Mutating a nanobody against a Pseudomonas DUF7693 protein

The target is a DUF7693 domain-containing protein from Pseudomonas: MTPTGETLFLQTNPPTQPRPALSAREVCQILRDAALQTRHLQCLDTRSPVQVDIEGWRLTLDFDGKHLRHCQSCVCPAGREGLFEDWQRYGTDPVSLLSTWELAQIERLLSEGCRST

The starting nanobody, numbered sequentially along its chain: QVQLVESGGGLVQPGGSLRLSCVASGFTLSNVFSNWFRQAPGKEREFVAGVFDFGGPTYYADSVKGRFTVSRDDAKNTVYLQMNSLKPEDTGVYYCKRVDMYGGKSLWGQGTQVTVSS

The two are predicted to dock like this:
Amino acid sequence: MTPTGETLFLQTNPPTQPRPALSAREVCQILRDAALQTRHLQCLDTRSPVQVDIEGWRLTLDFDGKHLRHCQSCVCPAGREGLFEDWQRYGTDPVSLLSTWELAQIERLLSEGCRST
Amino acid sequence: QVQLVESGGGLVQPGGSLRLSCVASGFTLSNVFSNWFRQAPGKEREFVAGVFDFGGPTYYADSVKGRFTVSRDDAKNTVYLQMNSLKPEDTGVYYCKRVDMYGGKSLWGQGTQVTVSS
Repeated sequence: MTPTGETLFLQTNPPTQPRPALSAREVCQILRDAALQTRHLQCLDTRSPVQVDIEGWRLTLDFDGKHLRHCQSCVCPAGREGLFEDWQRYGTDPVSLLSTWELAQIERLLSEGCRST
Repeated sequence: QVQLVESGGGLVQPGGSLRLSCVASGFTLSNVFSNWFRQAPGKEREFVAGVFDFGGPTYYADSVKGRFTVSRDDAKNTVYLQMNSLKPEDTGVYYCKRVDMYGGKSLWGQGTQVTVSS
């Protein structure tokens, strides 16, 4: 088939994610596991926004030193990614799905573990 | 203006090698996760490889592990995909995607064609 017959379809479509993006719920579960300490959270970069590793899940968190507001992005061990701009389309983000207790535990872990030394 | 430009595609025989480049211009990002995807005719675009900036891990689809290597040159704001032992099933358009981990947004390049055929 020549490009003439099919070109308009390919030209008008934005790139699509070939694998499902990480849902806010999937990333929330990783944060929940860290809050319960069933997975280890390690701080990689203490500058705002902070970067953490949770057993191969790499997250960028909007943490101001006391309060965690949003998860900006996440890459899972398989290389699937989740982005704040995509989650916002659905009115969610992983942090908003945490319970008050879970959020407090993450904030404590970040305050203790992301201290610059 | 912000742009990603892929290059290095071409026609190569099975078992051959190619090195793809993805140059970013119009921005300097810290905390970037850079990906390569490919799309064969009639198939969905699939993940190939990814790399975090400075000190971060690399990622590979199972179909390319051991054959492809993703890397970066921060001074040139460029991400590379070294493709060795190429197979006909590696044929497709290869796209660079860069994720601004801090901003939680991404940008795609326009793609470069790779054809593996005898």

All structures and outcomes here are computed predictions, judged at the binding interface rather than measured.

Variant 1. The starting design is the first parent sequence. In its CDR3, Val99 grazes the target's Glu81 and Leu83, and Gly104 makes a backbone hydrogen bond with Glu85. The binder's Tyr102 rests on the target's Pro49, Gln51 and Thr60 and hydrogen-bonds to Asp45 and, through its backbone, Gln72. Does mutating Val99 to Thr, Tyr102 to His and Gly104 to Ser improve binding? Prediction: no, it binds far worse. No reliable pose emerges. Serine may disturb a backbone shape that glycine allows, but any of the mutations could be responsible.

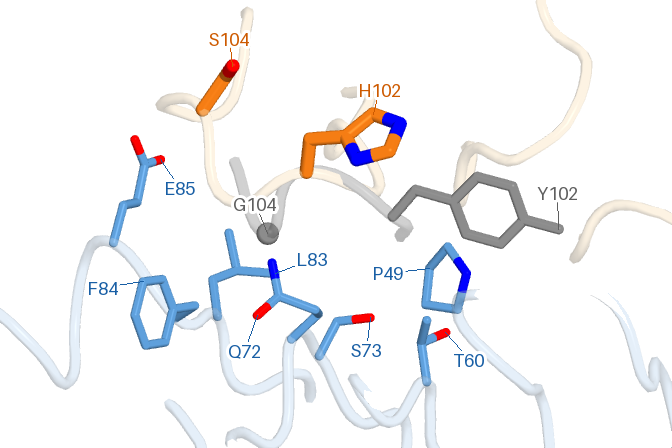
Tyr102 to His and Gly104 to Ser, overlaid on the parent pose near the target's Pro49, Gln72 and Glu85, with old side chains gray, new ones orange and target residues blue. The close-ups each come from a single predicted structure, whose polar contacts are dashed; the discussion ignores those that don't recur across predictions.

Variant 2. Phe52 in CDR2 lies against the target's Arg58 and Val75. How does Phe52 to Ile change affinity? Prediction: it probably lowers it. Isoleucine touches the same residues, but the pose shifts. The binder's Asn35 loses its hydrogen bond to Glu81, and its Met101 stops packing on Ser73 and Val75. A flat ring may seat the binder better than a branched chain.

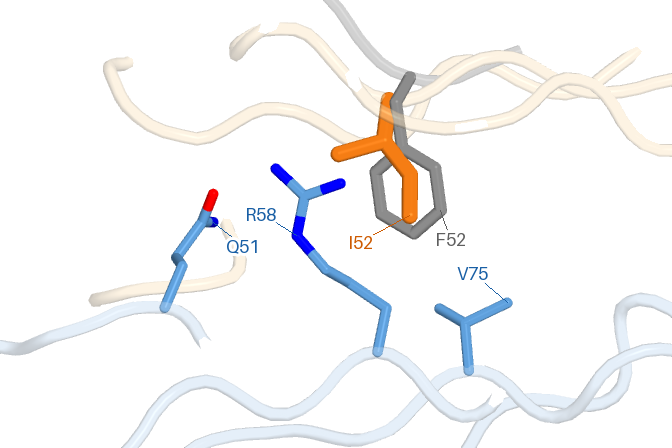
Phe52 to Ile, beside the target's Gln51, Arg58 and Val75.

Variant 3. Phe33 in CDR1 touches the target's Val75, while Asp53 in CDR2 has no stable partner. Would you expect Phe33 to Tyr with Asp53 to Ser to destabilise the complex? Prediction: no, it is likely stabilised, and this becomes the parent sequence. Tyr33 keeps Val75, reaches Gly79 and Glu81, and hydrogen-bonds to the Gly79 backbone. As the pose shifts, the binder's Ser106 gains a hydrogen bond to Glu85, while its Phe47 leaves Arg19. The added hydroxyl is a plausible cause, though Ser53, still without a partner, may contribute.

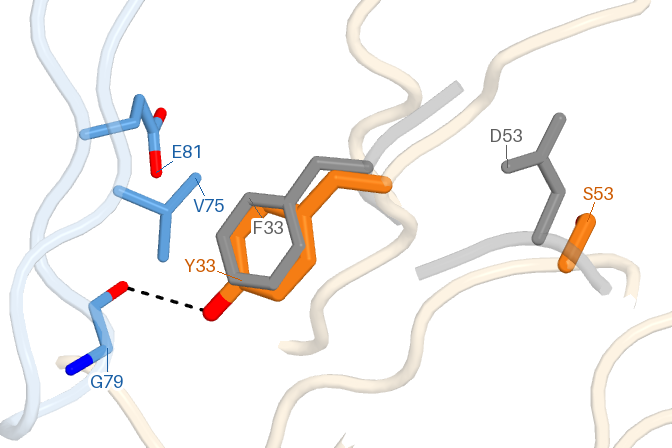
Phe33 to Tyr and Asp53 to Ser, with the target's Val75, Gly79 and Glu81.

Variant 4. Pro57 in CDR2 only brushes the target's Arg58. Is the Pro57 to Val variant a poorer binder than the parent sequence? Prediction: yes, a poorer binder. Valine makes the same faint contact, but the pose moves. The binder's Tyr33 stops packing on Gly79, its Val99 slips off Glu81, and its Ser106 loses a hydrogen bond to Glu85. Proline restricts the backbone, so its job may be to shape the loop.

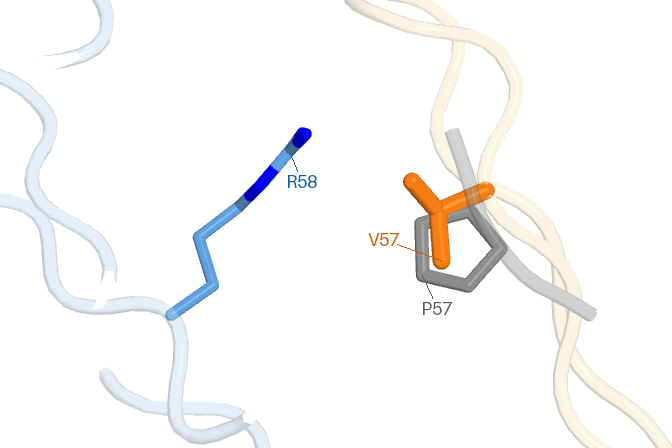
Pro57 to Val, next to the target's Arg58.

Variant 5. Again Pro57 is just within reach of the target's Arg58. Does Pro57 to Trp strengthen binding? Prediction: no, it binds far worse. Tryptophan does settle against the target's Leu44 and Arg58, so the contacts do not explain the result. As with valine, losing proline's stiffness may be what matters.

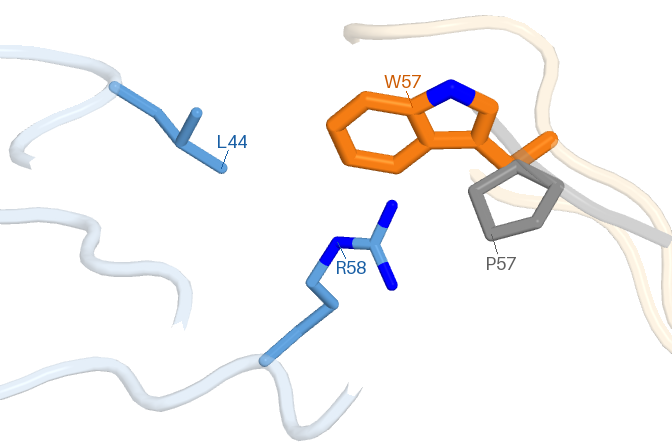
Pro57 to Trp, with the target's Leu44 and Arg58.

Variant 6. The binder's Tyr102 now leans on the target's Pro49 and Thr60, with hydrogen bonds to Asp45 and, through its backbone, Gln72. What does Tyr102 to Glu do to affinity? Prediction: it probably raises it, giving a new parent sequence. Glu102 keeps only the Pro49 contact and the backbone bond. The binder's Phe37 gains contact with Pro18, while its Lys97 stops packing on Glu81. These changes do not readily explain the gain, but the aromatic ring appears dispensable.

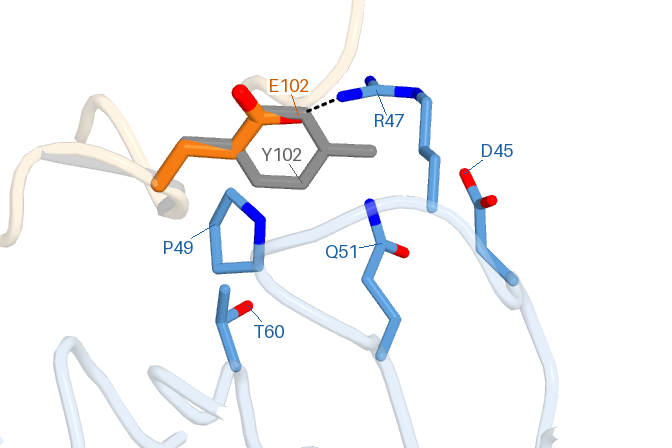
Tyr102 to Glu, among the target's Asp45, Arg47, Pro49, Gln51 and Thr60.

Variant 7. Tyr59 in CDR2 covers the target's Val75, Pro77, Ala78 and Gly79. Would Tyr59 to Arg destabilise the complex? Prediction: yes, it is likely destabilised. Arginine retains only Pro77 and adds a hydrogen bond to the backbone of the target's Gly56. The binder's Phe54 and Lys97 gain packing, but its Tyr33 loses its hold on Gly79 and its Val99 leaves Leu83. This patch of small, nonpolar residues seems to suit a broad ring better than a flexible, charged chain.

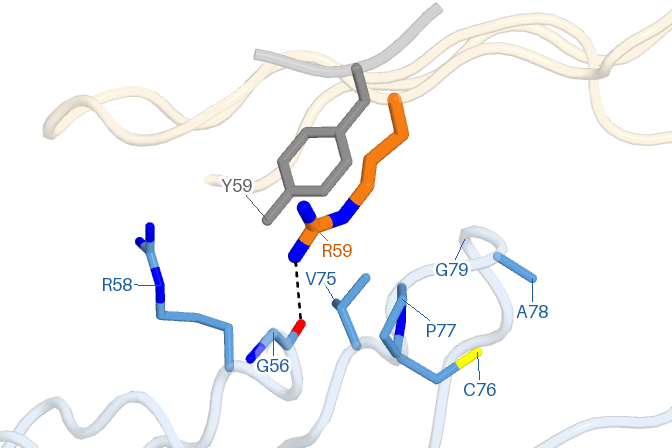
Tyr59 to Arg, with the target's Gly56 and the stretch from Val75 to Gly79.

Variant 8. Ser30 in CDR1 and Leu107 in CDR3 make no lasting contact, while Glu102 touches the target's Pro49 and bonds through its backbone to Gln72. Do Ser30 to Asp, Glu102 to Asn and Leu107 to Lys make a poorer binder? Prediction: no, a better one, which becomes the parent sequence. Asp30 forms a salt bridge with the target's Arg47, Asn102 keeps both contacts, and Lys107 has none. The binder's Asn31 moves its hydrogen bond from Gln51 to Thr60 and packs on Gln51. The new charge pair may explain the gain, but no variant isolates it.

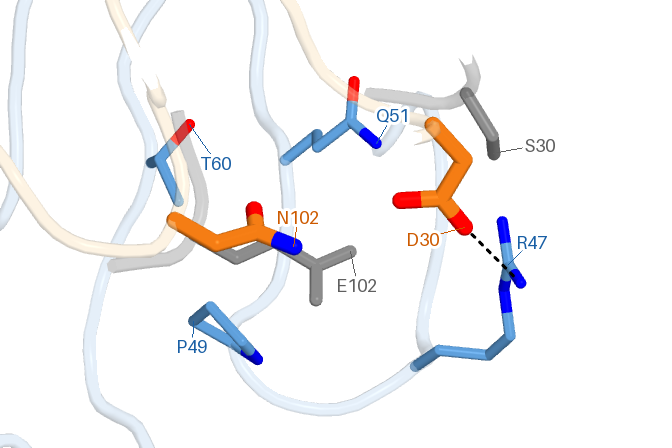
Ser30 to Asp and Glu102 to Asn, near the target's Arg47, Pro49, Gln51 and Thr60.

Variant 9. Val32 in CDR1 has no consistent contact with the target. Does Val32 to Thr help the nanobody bind? Prediction: no, it binds far worse. Threonine has no partner either, and the binder's Arg45 even gains contact with Pro18, so the contacts offer no explanation. Perhaps valine supports the loop through nonpolar packing that a hydroxyl upsets.

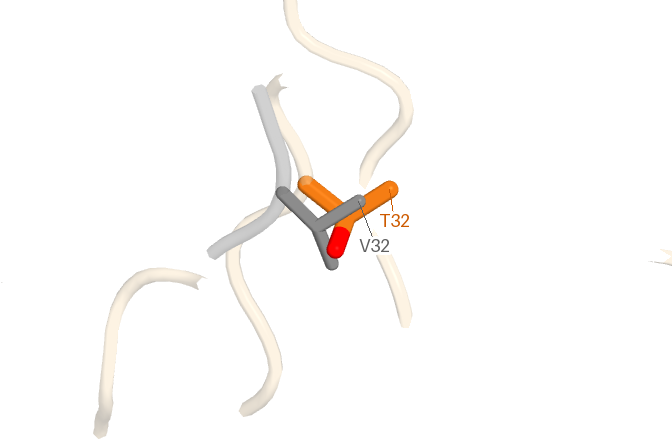
Val32 to Thr, with no target residue near enough to draw.

Variant 10. In CDR2, Phe52 rests on the target's Arg58 and Val75, while Phe54 and Gly55 have no regular partners. How do Phe52 to Leu, Phe54 to Ile and Gly55 to Asp change affinity? Prediction: they probably lower it greatly. The complex has no dependable pose. Losing the ring at position 52 is a suspect, given variant 2, but the effects cannot be separated.

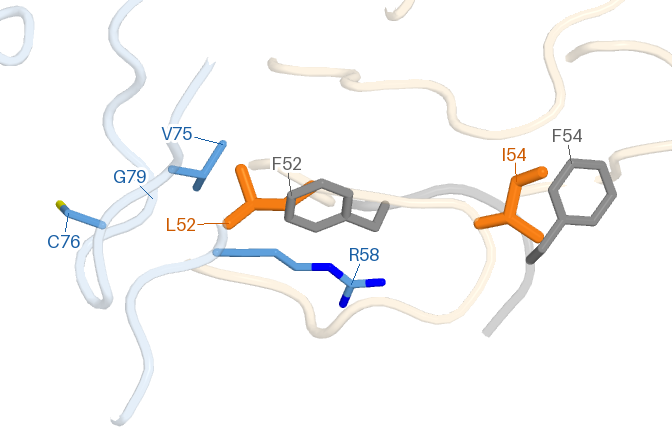
Phe52 to Leu and Phe54 to Ile, overlaid on the parent pose by the target's Arg58 and Val75.

Variant 11. The binder's Phe54 lacks a stable contact, while Ser106 in CDR3 hydrogen-bonds to the target's Glu85 through both backbone and side chain. Would you expect Phe54 to Ile with Ser106 to Ala to destabilise the complex? Prediction: yes, it is likely much less stable. No convincing pose is found. Alanine lacks the hydroxyl that bonds to Glu85, although Phe54 could also matter by supporting its loop.

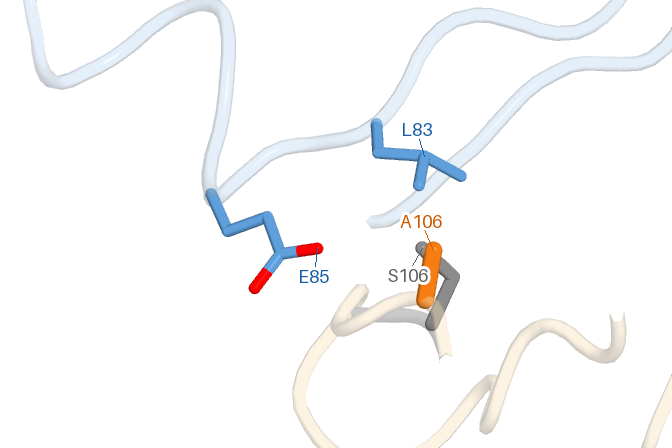
Ser106 to Ala, overlaid on the parent pose by the target's Leu83 and Glu85.

Variant 12. Leu29 in CDR1 makes no steady contact, and the binder's Phe52 sits on the target's Arg58 and Val75. Is a variant with Leu29 to Ser and Phe52 to Leu a poorer binder? Prediction: yes, far poorer. Its placement on the target is uncertain. Position 29 often anchors CDR1 in an antibody's core, so either that anchor or the ring at 52 may be missed.

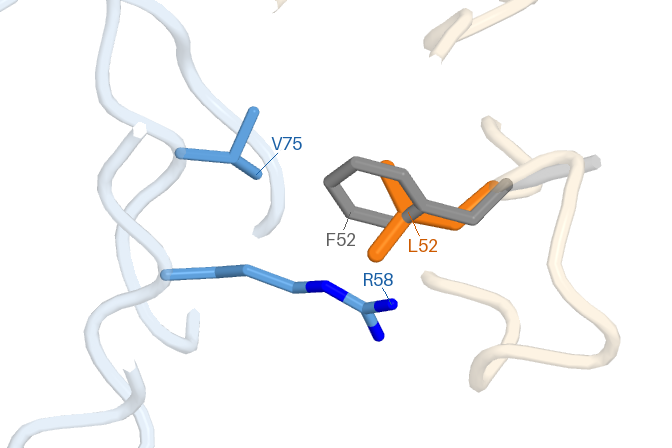
Phe52 to Leu, overlaid on the parent pose beside the target's Arg58 and Val75.

Variant 13. The binder's Phe52 meets the target's Arg58 and Val75, its Ser106 bonds to Glu85, and its Phe54 has no fixed partner. Does combining Phe52 to Leu, Phe54 to Ile and Ser106 to Ala improve binding? Prediction: no, it binds far worse. Again there is no trustworthy pose. Every variant with Leu52 or Ile54 fares badly, but neither mutation is tested alone.

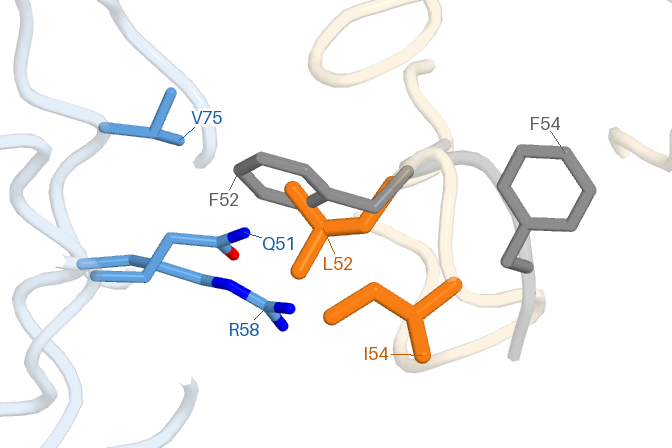
Phe52 to Leu and Phe54 to Ile, overlaid on the parent pose near the target's Gln51, Arg58 and Val75.

Variant 14. Gly55 in CDR2 does not reliably touch the target. How does Gly55 to Asp alone change affinity? Prediction: it probably leaves it about the same, and the parent sequence stays. Aspartate finds no partner either. This suggests that the loss in variant 10 owes more to the two phenylalanine mutations.

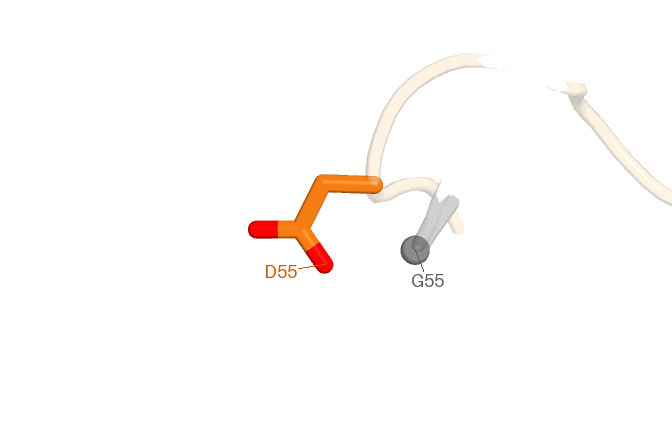
Gly55 to Asp, with no target residue close enough to show.

Variant 15. Ser34 in CDR1 also has no lasting target contact. Would Ser34 to Thr destabilise the complex? Prediction: no, stability likely stays about the same, and the mutation is not kept. Threonine makes no steady contact, and there seems to be room for its extra methyl group.

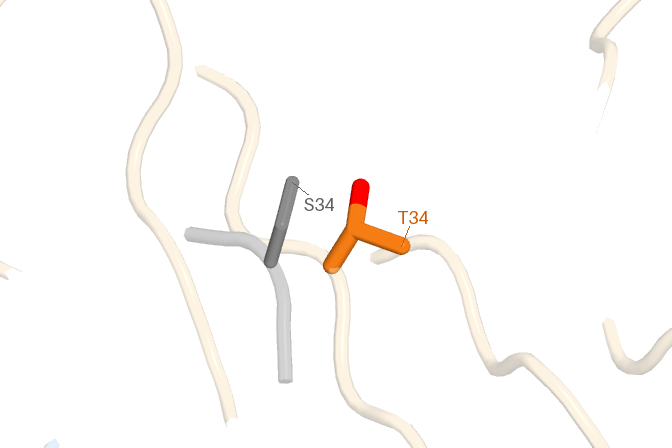
Ser34 to Thr, with no target residue within drawing range.

Variant 16. Asn31 in CDR1 lies against the target's Gln51 and hydrogen-bonds to Thr60. Does Asn31 to Asp give a poorer binder than the parent sequence? Prediction: yes, a far poorer one. No well-defined pose remains. Aspartate has a similar shape, but it lacks the amide's hydrogen bond donor and puts a second negative charge beside the binder's Asp30. Either could be the cause.

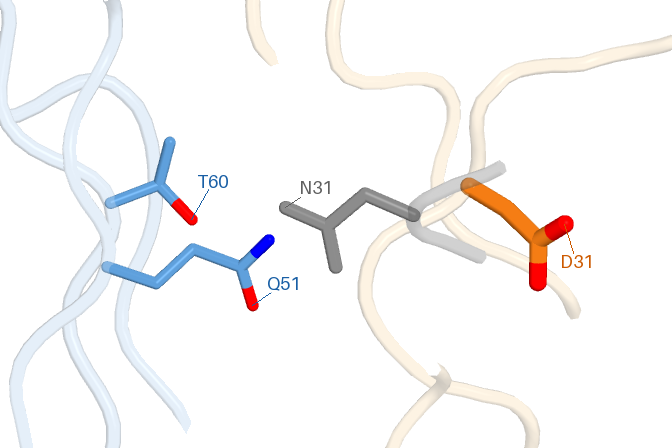
Asn31 to Asp, with the target's Gln51 and Thr60.

The best design is variant 8, predicted to bind far better than the start, with a confidently modelled interface. It carries Ser30 to Asp, Phe33 to Tyr, Asp53 to Ser, Tyr102 to Asn and Leu107 to Lys: QVQLVESGGGLVQPGGSLRLSCVASGFTLDNVYSNWFRQAPGKEREFVAGVFSFGGPTYYADSVKGRFTVSRDDAKNTVYLQMNSLKPEDTGVYYCKRVDMNGGKSKWGQGTQVTVSS

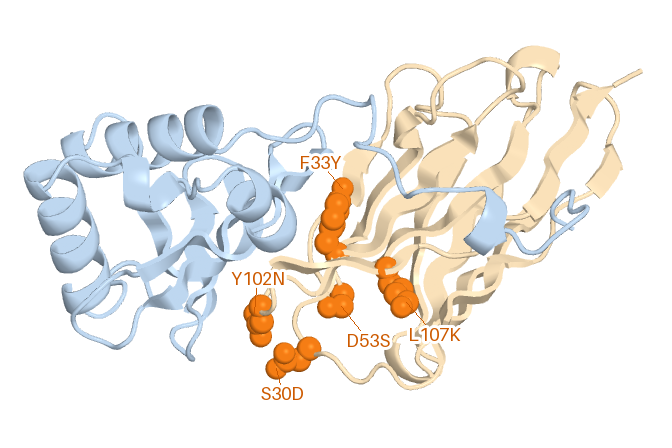
The final complex, with the target pale blue, the binder pale orange and side chains that differ from the start as orange spheres.

Against this target, the predictions favor aromatic rings at binder positions 33, 52 and 59, gathered around the target's Val75, with Tyr33 also bonding to the Gly79 backbone. They favor a neutral amide at 31 facing Gln51 and Thr60, and probably an acid at 30 facing Arg47. The binder's Asn35 and Lys97 supply a hydrogen bond and a salt bridge to the target's Glu81. CDR3 holds the target's Gln72, Ser73 and Glu85 through backbone bonds from positions 101, 102, 104 and 106, helped by nonpolar packing from Val99 and Met101 and by the Ser106 hydroxyl. Position 102 does well with a smaller polar side chain.

The predictions argue against Ile at binder position 52, Arg at 59, Asp at 31, and replacing Pro57 or Val32, even though those two have little or no contact with the target. Changes at Leu29, Phe54, Val99, Gly104 and Ser106 deserve caution, with the caveat that they fare badly only in combinations and are never tested alone.